Client: The target is a putative PIN family toxin component of a Clostridium toxin-antitoxin system.

Target sequence: MRVVIDTCVMIAGTMGQTYEKQILNLVRMNKIEMIYSQDVLTEYLLAPTNFLLKANKNNKLSDRQIKHSAYKLSNSMSFFICNCAKHIVVKADGQYLEDKSDDKLINLAIDGNAKYIVSINCDLFEEVNVKNKNGESIVSISPYQFMRLFK

Starting minibinder sequence: MTPEEKDEIWDKAEDEFDDIFFEAFDEVIEIKKKKKDKEEKEKEIDKVVKKFLDKFKRVLMLYFKAIDLSKDKIEEVLSVFLILFLAFVD

Co-folded model of the target and the binder:
Amino acid sequence: MRVVIDTCVMIAGTMGQTYEKQILNLVRMNKIEMIYSQDVLTEYLLAPTNFLLKANKNNKLSDRQIKHSAYKLSNSMSFFICNCAKHIVVKADGQYLEDKSDDKLINLAIDGNAKYIVSINCDLFEEVNVKNKNGESIVSISPYQFMRLFK
Amino acid sequence: MTPEEKDEIWDKAEDEFDDIFFEAFDEVIEIKKKKKDKEEKEKEIDKVVKKFLDKFKRVLMLYFKAIDLSKDKIEEVLSVFLILFLAFVD
């Protein structure tokens, strides 16, 4: 089974959140196959800075501390992806969503023949009726709902 | 290779990358503090960036060759880490 993992799920799983971490462990154990593209990987590695800046609203941490923590998180995700995930060259360029930044997840799922897009905000994909190149309907699913498939 | 052996390789590689990144980051920060003109500082920073990329590439080639990682994946990760480093030193 091939899956696309949303940036928020990658960050949460790398930071140890329960369901997201379990999904990354399924990838480590080769129970599911995670796919990525270059633009999705770029988003994964740049997102921790923005995440930690938002978490530091009261300026409790210095810029250097934020950058250090963001680097550690980005580095950890990079090593996970290099070891456990499969690179897909994406040629699909469709536009499906109001937030066009998430179209890359759908286009990756199409060209990579993913069945699921695992996202905390899976409702944003609810109206998208798109099939992968194997003819399977691409399903957006929360981390909790996804883990129920493996019970 | 066992999951425990793989984790040890990951930990070792992560430590080396931490050292390389923060060595380069600290060098750039020290250059920015100097009382020199902007063009001279940029030239010094370019040297640090080139040294950083060379060290990263060596570690990626050594570590990921041991676990049979493709050249394309290595090059992709290098390009993203360059973007990450430049964003962090801005």

Consultant: The structures here are modeled, so every effect on binding is a prediction rather than a measurement.

Client: The first candidate changes the binder's W to Y at position 10 and D to L at position 18. What happens?

Consultant: Both sit in helix 1, with unknown contacts because the starting design has no reliable placement on the target. The candidate is predicted to bind more weakly. Its placement is also uncertain, so contacts cannot explain why. The starting design remains the current lead.

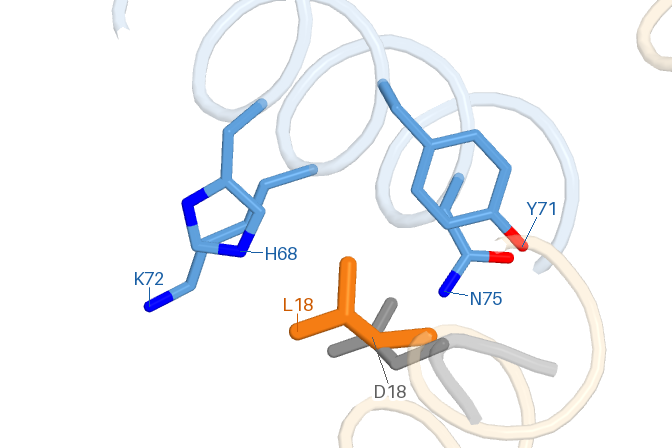
D to L at position 18 near target H68, Y71, K72 and N75, with the old side chain gray, the new one orange and target residues blue. Only one of the repeated predictions is pictured each time, with dashes for its possible hydrogen bonds; the text counts only contacts that most of the models share.

Client: What about V to I at position 89?

Consultant: This helix 3 valine has no established target partner. Predicted binding is about the same, and the edit is not kept. The extra carbon leaves the binder's location unresolved.

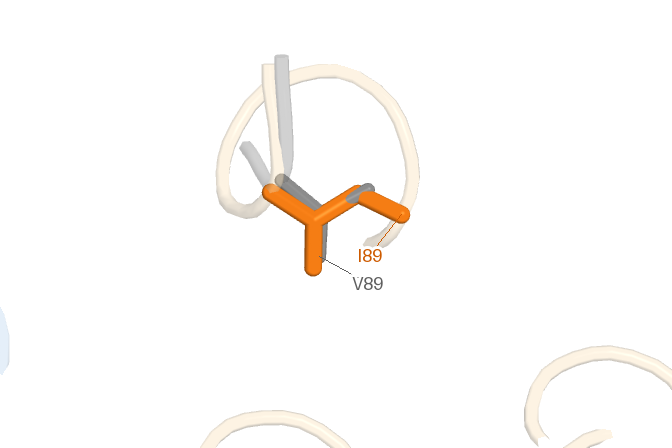
V to I at position 89, with no target residue close enough to draw.

Client: And F to L at position 25 with F to I at position 88?

Consultant: These rings lie in helices 1 and 3, their contacts unknown. The complex is predicted to be about as stable as before, so the current lead stands. Smaller aliphatic side chains bring no clearer docking arrangement.

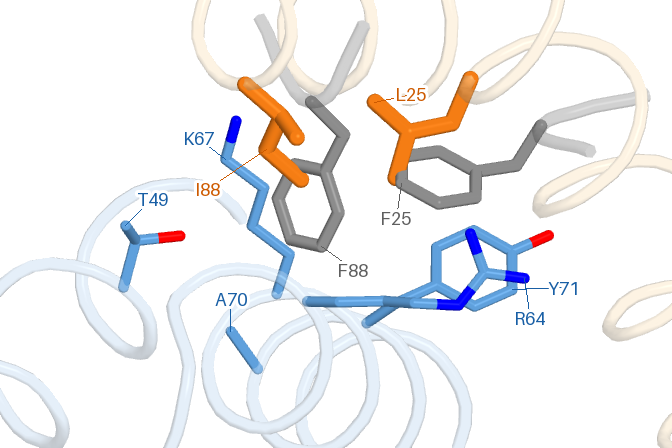
F to I at position 88 and F to L at position 25, with target T49, R64, K67, A70 and Y71.

Client: How about E to F at position 14 and F to W at position 25?

Consultant: Neither helix 1 residue can be assigned a contact. Together the edits are predicted to destabilize the complex, and are dropped. They remove a charge and add aromatic bulk, but without a dependable pose the cause is unclear.

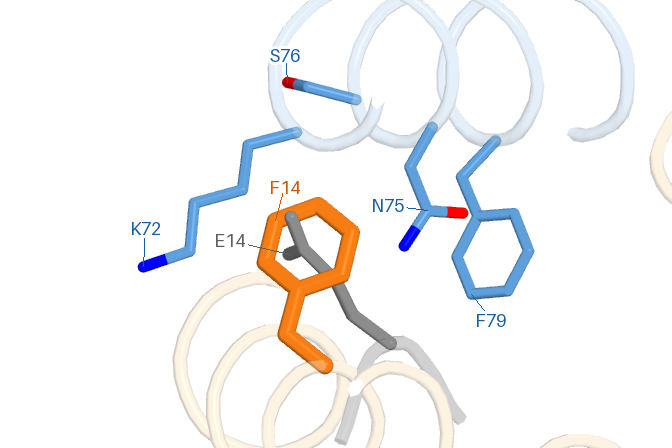
E to F at position 14, with target K72, N75, S76 and F79.

Client: Suppose F to L at position 25 comes with F to N at position 56?

Consultant: What these rings in helices 1 and 2 touch is undetermined. This candidate is predicted to bind more weakly and is set aside. It has no trustworthy placement either, though polar asparagine might disturb the binder's hydrophobic packing.

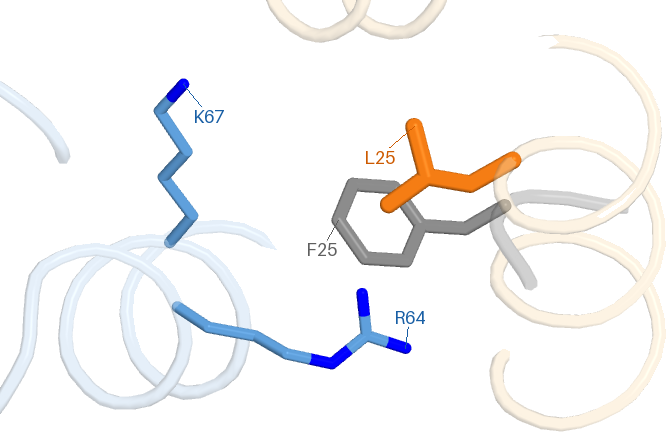
F to L at position 25, with target R64 and K67.

Client: What does Y to K at position 63 do?

Consultant: The tyrosine, in helix 2, has no known partner. Predicted binding is essentially unchanged, so the starting design stays. The lysine makes no lasting contact with the target, which may be why its charge matters little.

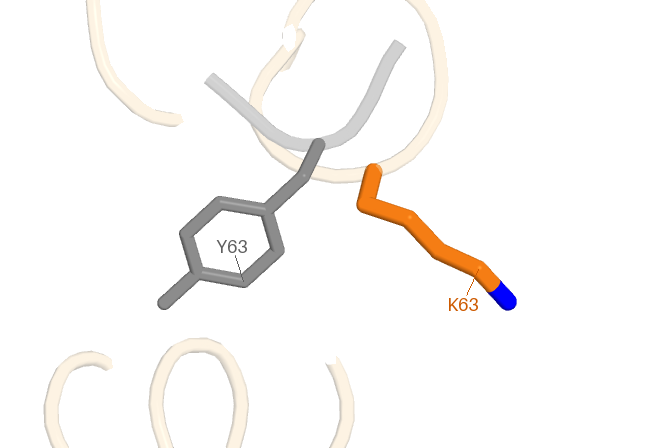
Y to K at position 63, with no target residue within drawing range.

Client: And V to A at position 28?

Consultant: This valine is in helix 1, again with undefined contacts. The candidate is predicted to bind more tightly and becomes the current lead. The binder now has a definite pose, yet A28 does not consistently touch the target. Any benefit is presumably indirect, perhaps through how the helices settle together.

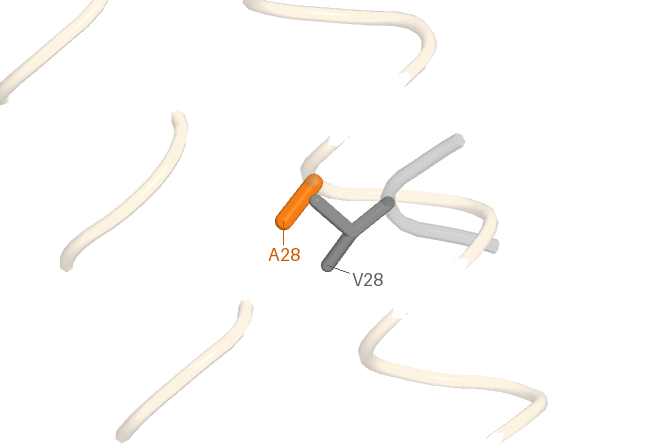
V to A at position 28, with no target residue near enough to show.

Client: What follows from F to L at position 22 and E to L at position 76?

Consultant: In helix 1, F22 rests against target K67, H68 and Y71. In helix 3, E76 touches and hydrogen-bonds to target Y36 and H87. The pair is predicted to stabilize the complex greatly, and both edits join the current lead.

L22 touches only target H68, while L76 meets target Q38. Binder F17 gains contact with target Y71 and N75, binder D18 shifts from target Y71 to H68, and binder E14 and D18 lose their salt bridges to target K72. Better nonpolar fit may outweigh the lost polar bonds, but neither edit can be credited alone.

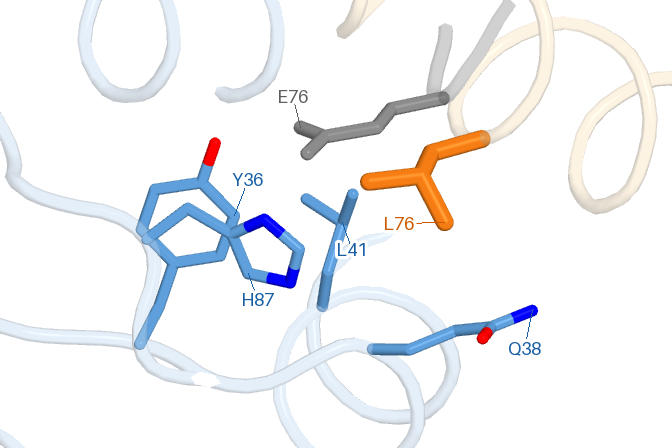
E to L at position 76, with target Y36, Q38, L41 and H87.

Client: How do E to L at position 44 and L to D at position 62 fare?

Consultant: Neither helix 2 residue steadily engages the target. Predicted stability stays about level, and the edits are not adopted. The replacements also stay off the interface. Binder Y63 gains contact with target F79 and a hydrogen bond to target N83, possibly offsetting the bond binder K6 loses to N83.

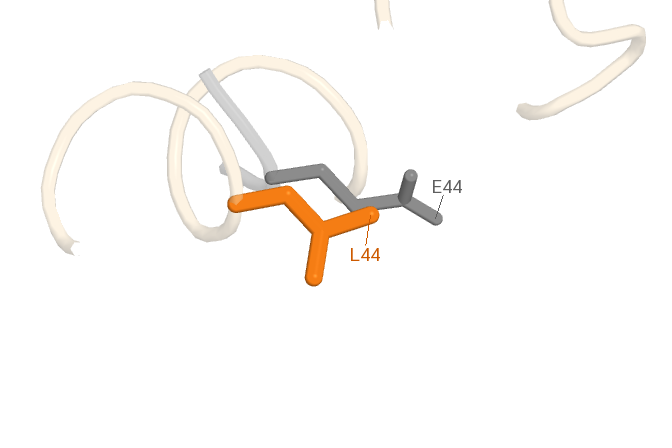
E to L at position 44, with no target residue close enough to draw.

Client: What about D to E at position 26?

Consultant: D26, in helix 1, forms a salt bridge with target R64. The candidate is predicted to bind far more weakly, so aspartate stays. The binder loses its defined placement although the charge is the same, suggesting that side chain length matters here.

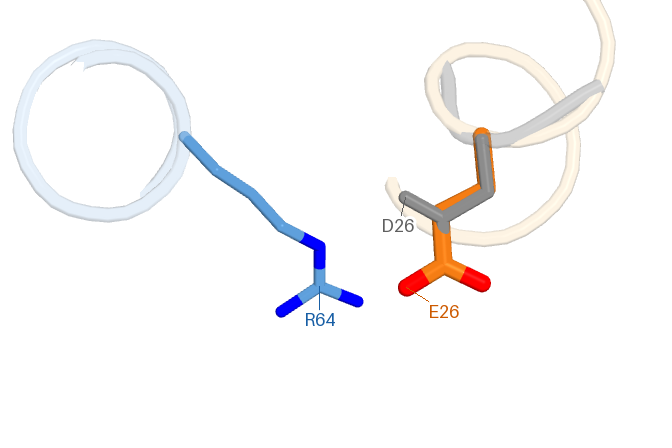
D to E at position 26, with target R64.

Client: And L to Y at position 22?

Consultant: L22 lies against target H68. This edit is predicted to destabilize the complex severely and is discarded. No reliable pose remains. A large aromatic ring may fit poorly here, consistent with the earlier gain when phenylalanine was replaced, though that involved a second edit.

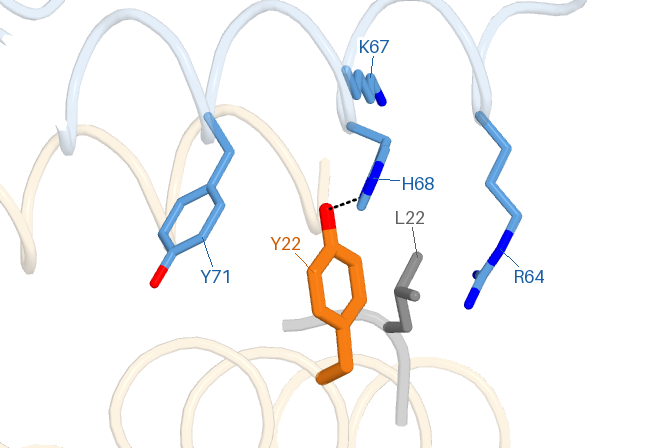
L to Y at position 22, with target R64, K67, H68 and Y71.

Client: What happens with F to Q at position 81 and A to H at position 87?

Consultant: Both are in helix 3, where F81 contacts target Y71, S74 and N75, and A87 has no regular partner. Predicted to bind more tightly, this candidate becomes the current lead.

Q81 still touches target Y71 and hydrogen-bonds to it and to N75. Binder H87 leans on target L46 and hydrogen-bonds to target T49. Binder F56 and V77 gain target F79, and binder L76 gains target C82, while binder K6 loses target N83 and binder F17 loses target Y71. Both new side chains plausibly satisfy polar groups beside hydrophobic surface, but their shares cannot be separated.

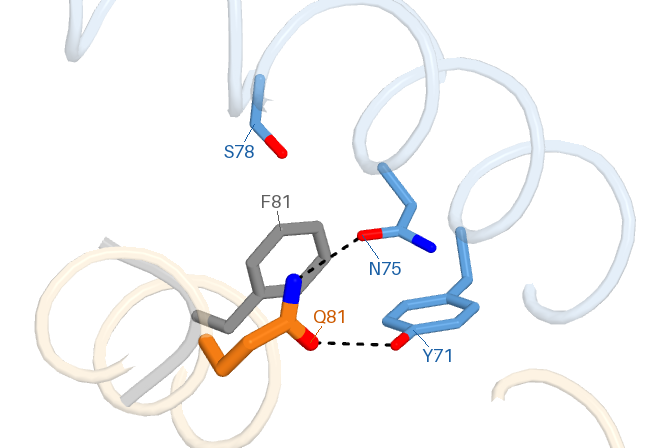
F to Q at position 81, with target Y71, N75 and S78.

Client: How about D to E at position 26 together with F to T at position 56?

Consultant: D26 pairs with target R64, and F56 presses on target F79. The edits are predicted to destabilize the complex greatly, and neither is kept. E26 retains the salt bridge, but T56 no longer reaches the target, and binder L60 and I67 also lose F79. Small, polar threonine may loosen that hydrophobic cluster, although the glutamate was already damaging by itself.

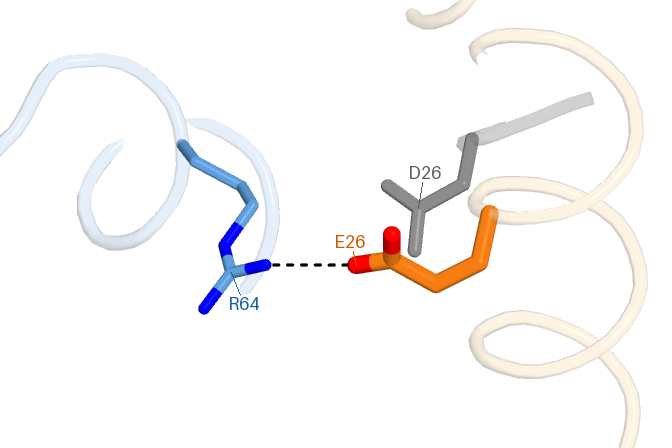
D to E at position 26, with target R64.

Client: And D to Q at position 18 with Q to D at position 81?

Consultant: D18 touches target K72, while Q81 hydrogen-bonds to target Y71 and N75. The candidate is predicted to bind much more weakly, leaving the current lead in place. Its docking becomes uncertain. Aspartate may be too short for glutamine's bonds and costly to bury, but the edit at 18 could contribute too.

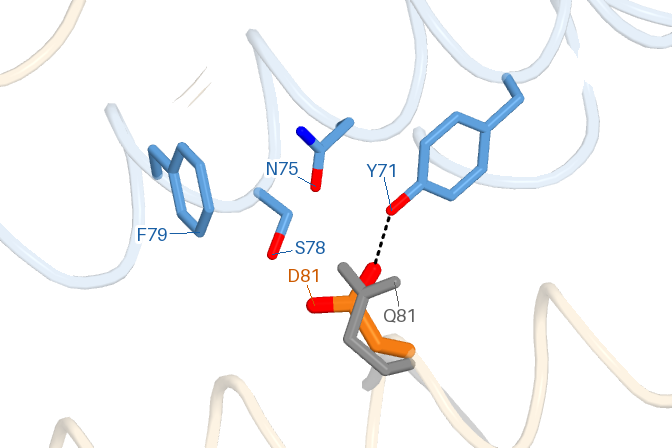
Q to D at position 81, with target Y71, N75, S78 and F79.

Client: What of L to I at position 84 and F to Y at position 88?

Consultant: In helix 3, L84 contacts target L45, Y71 and S74. F88 nestles against target K67, A70 and Y71, with a backbone hydrogen bond to K67. This pair is predicted to destabilize the complex and is dropped.

Those contacts persist, and Y88 adds hydrogen bonds to target T49, S74 and the backbone of A70, while binder Q81 loses its packing against target Y71. The new bonds may not repay stripping water from the hydroxyl, or isoleucine's branching may suit the helix less.

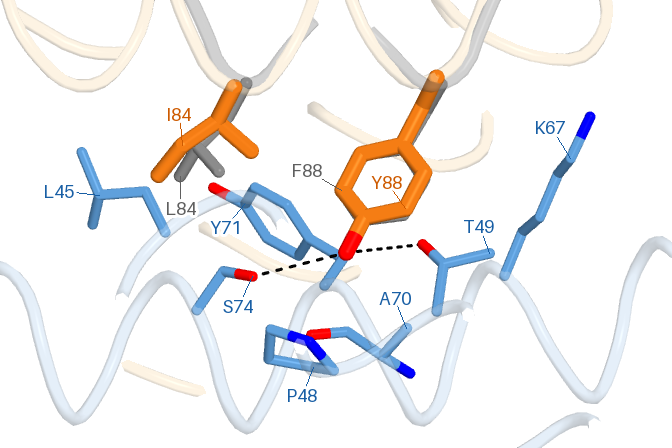
F to Y at position 88 and L to I at position 84, with target L45, T49, K67, A70, Y71 and S74.

Client: What does I to F at position 83 do?

Consultant: I83, in helix 3, makes no sustained target contact. The candidate is predicted to bind more tightly and takes over as the current lead. F83 lies against target L45 and L46, so the larger ring probably covers hydrophobic surface that isoleucine cannot reach.

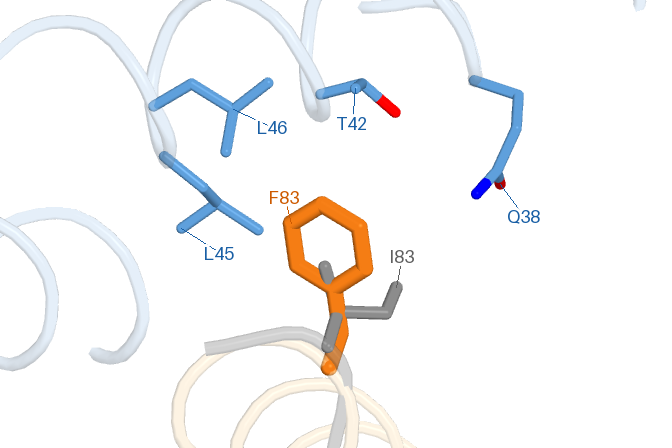
I to F at position 83, with target Q38, T42, L45 and L46.

Client: And D to Q at position 18 with V to I at position 77?

Consultant: D18 touches target K72, and V77, in helix 3, touches target F79 and C82. The binder is predicted to bind more weakly, so neither edit stays. Q18 adds target Y71, and binder W10 and E14 gain target N83 and S76, respectively. However, binder I77, F56 and L60 all lose target F79, and binder F25 loses target R64. Disturbed packing around F79 is a plausible cause, though either edit could be responsible.

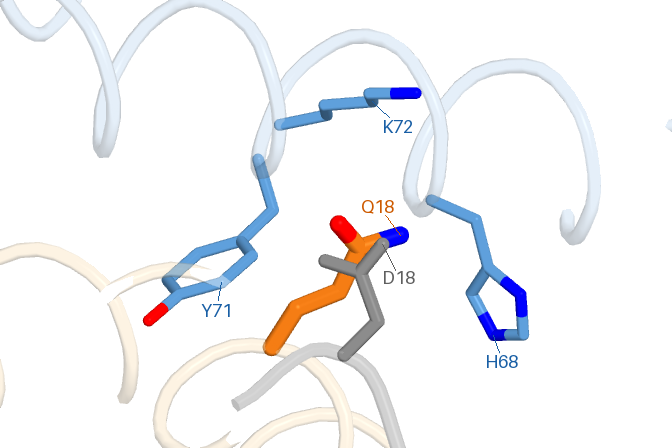
D to Q at position 18, with target H68, Y71 and K72.

Client: How do F to Q at position 21 and V to A at position 80 fare?

Consultant: F21, in helix 1, sits against target Y71, and V80, in helix 3, against target L45. These edits are predicted to destabilize the complex sharply and are rejected. The binder can no longer be placed reliably, perhaps because both helices give up hydrophobic contact at once.

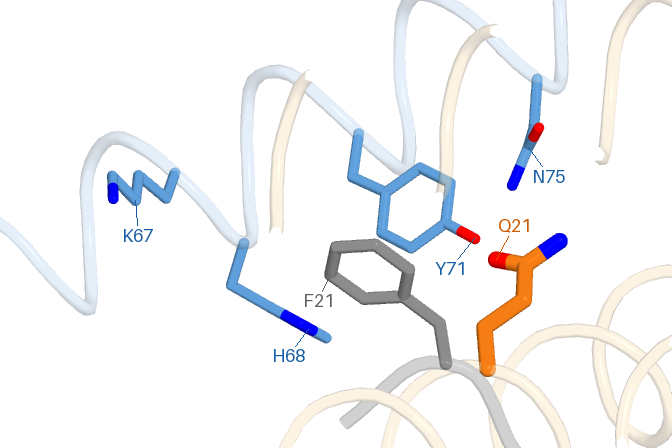
F to Q at position 21, with target K67, H68, Y71 and N75.

Client: Which design is best overall?

Consultant: The current lead, predicted to bind far more tightly than the start. It carries A28, L22, L76, Q81, H87 and F83.

Final sequence: MTPEEKDEIWDKAEDEFDDIFLEAFDEAIEIKKKKKDKEEKEKEIDKVVKKFLDKFKRVLMLYFKAIDLSKDKIELVLSVQLFLFLHFVD

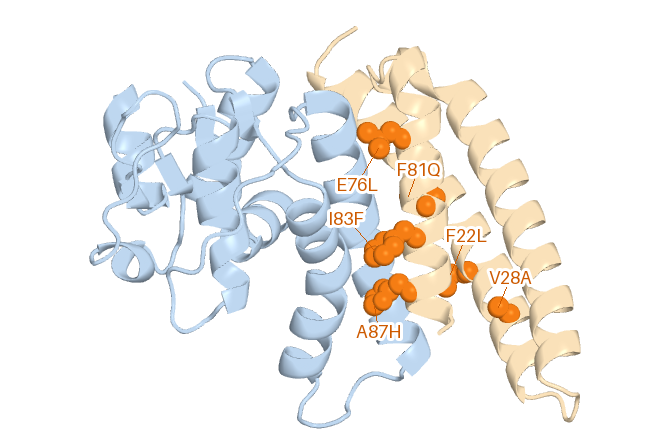
The whole final complex, with the target pale blue, the binder pale orange and side chains that differ from the start as orange spheres.

Client: So what does this target want from a binder?

Consultant: The predictions favor broad hydrophobic coverage. Binder W10, F17, F56, L60, I67 and V77 surround target F79, with binder L76 and V77 on target C82. Binder V80, F83 and L84 cover target L45, and the ring at 83, whose benefit appears in a single edit, also reaches target L46. Binder F21 and F88 bring aromatic rings to target Y71.

They also favor well-placed polar groups: binder Q81 bonding to target Y71 and N75, binder H87 to target T49, and the short binder D26 pairing with target R64. Leucine suits binder position 22, beside target H68, and alanine suits position 28, off the interface.

The predictions argue against tyrosine at binder position 22 and glutamate at 26. Paired edits suggest, less firmly, avoiding aspartate at 81, reduced hydrophobic bulk at 21 and 80, and changes that loosen the cluster around target F79. Extra hydrogen bonds, as with binder Y88, do not guarantee tighter predicted binding.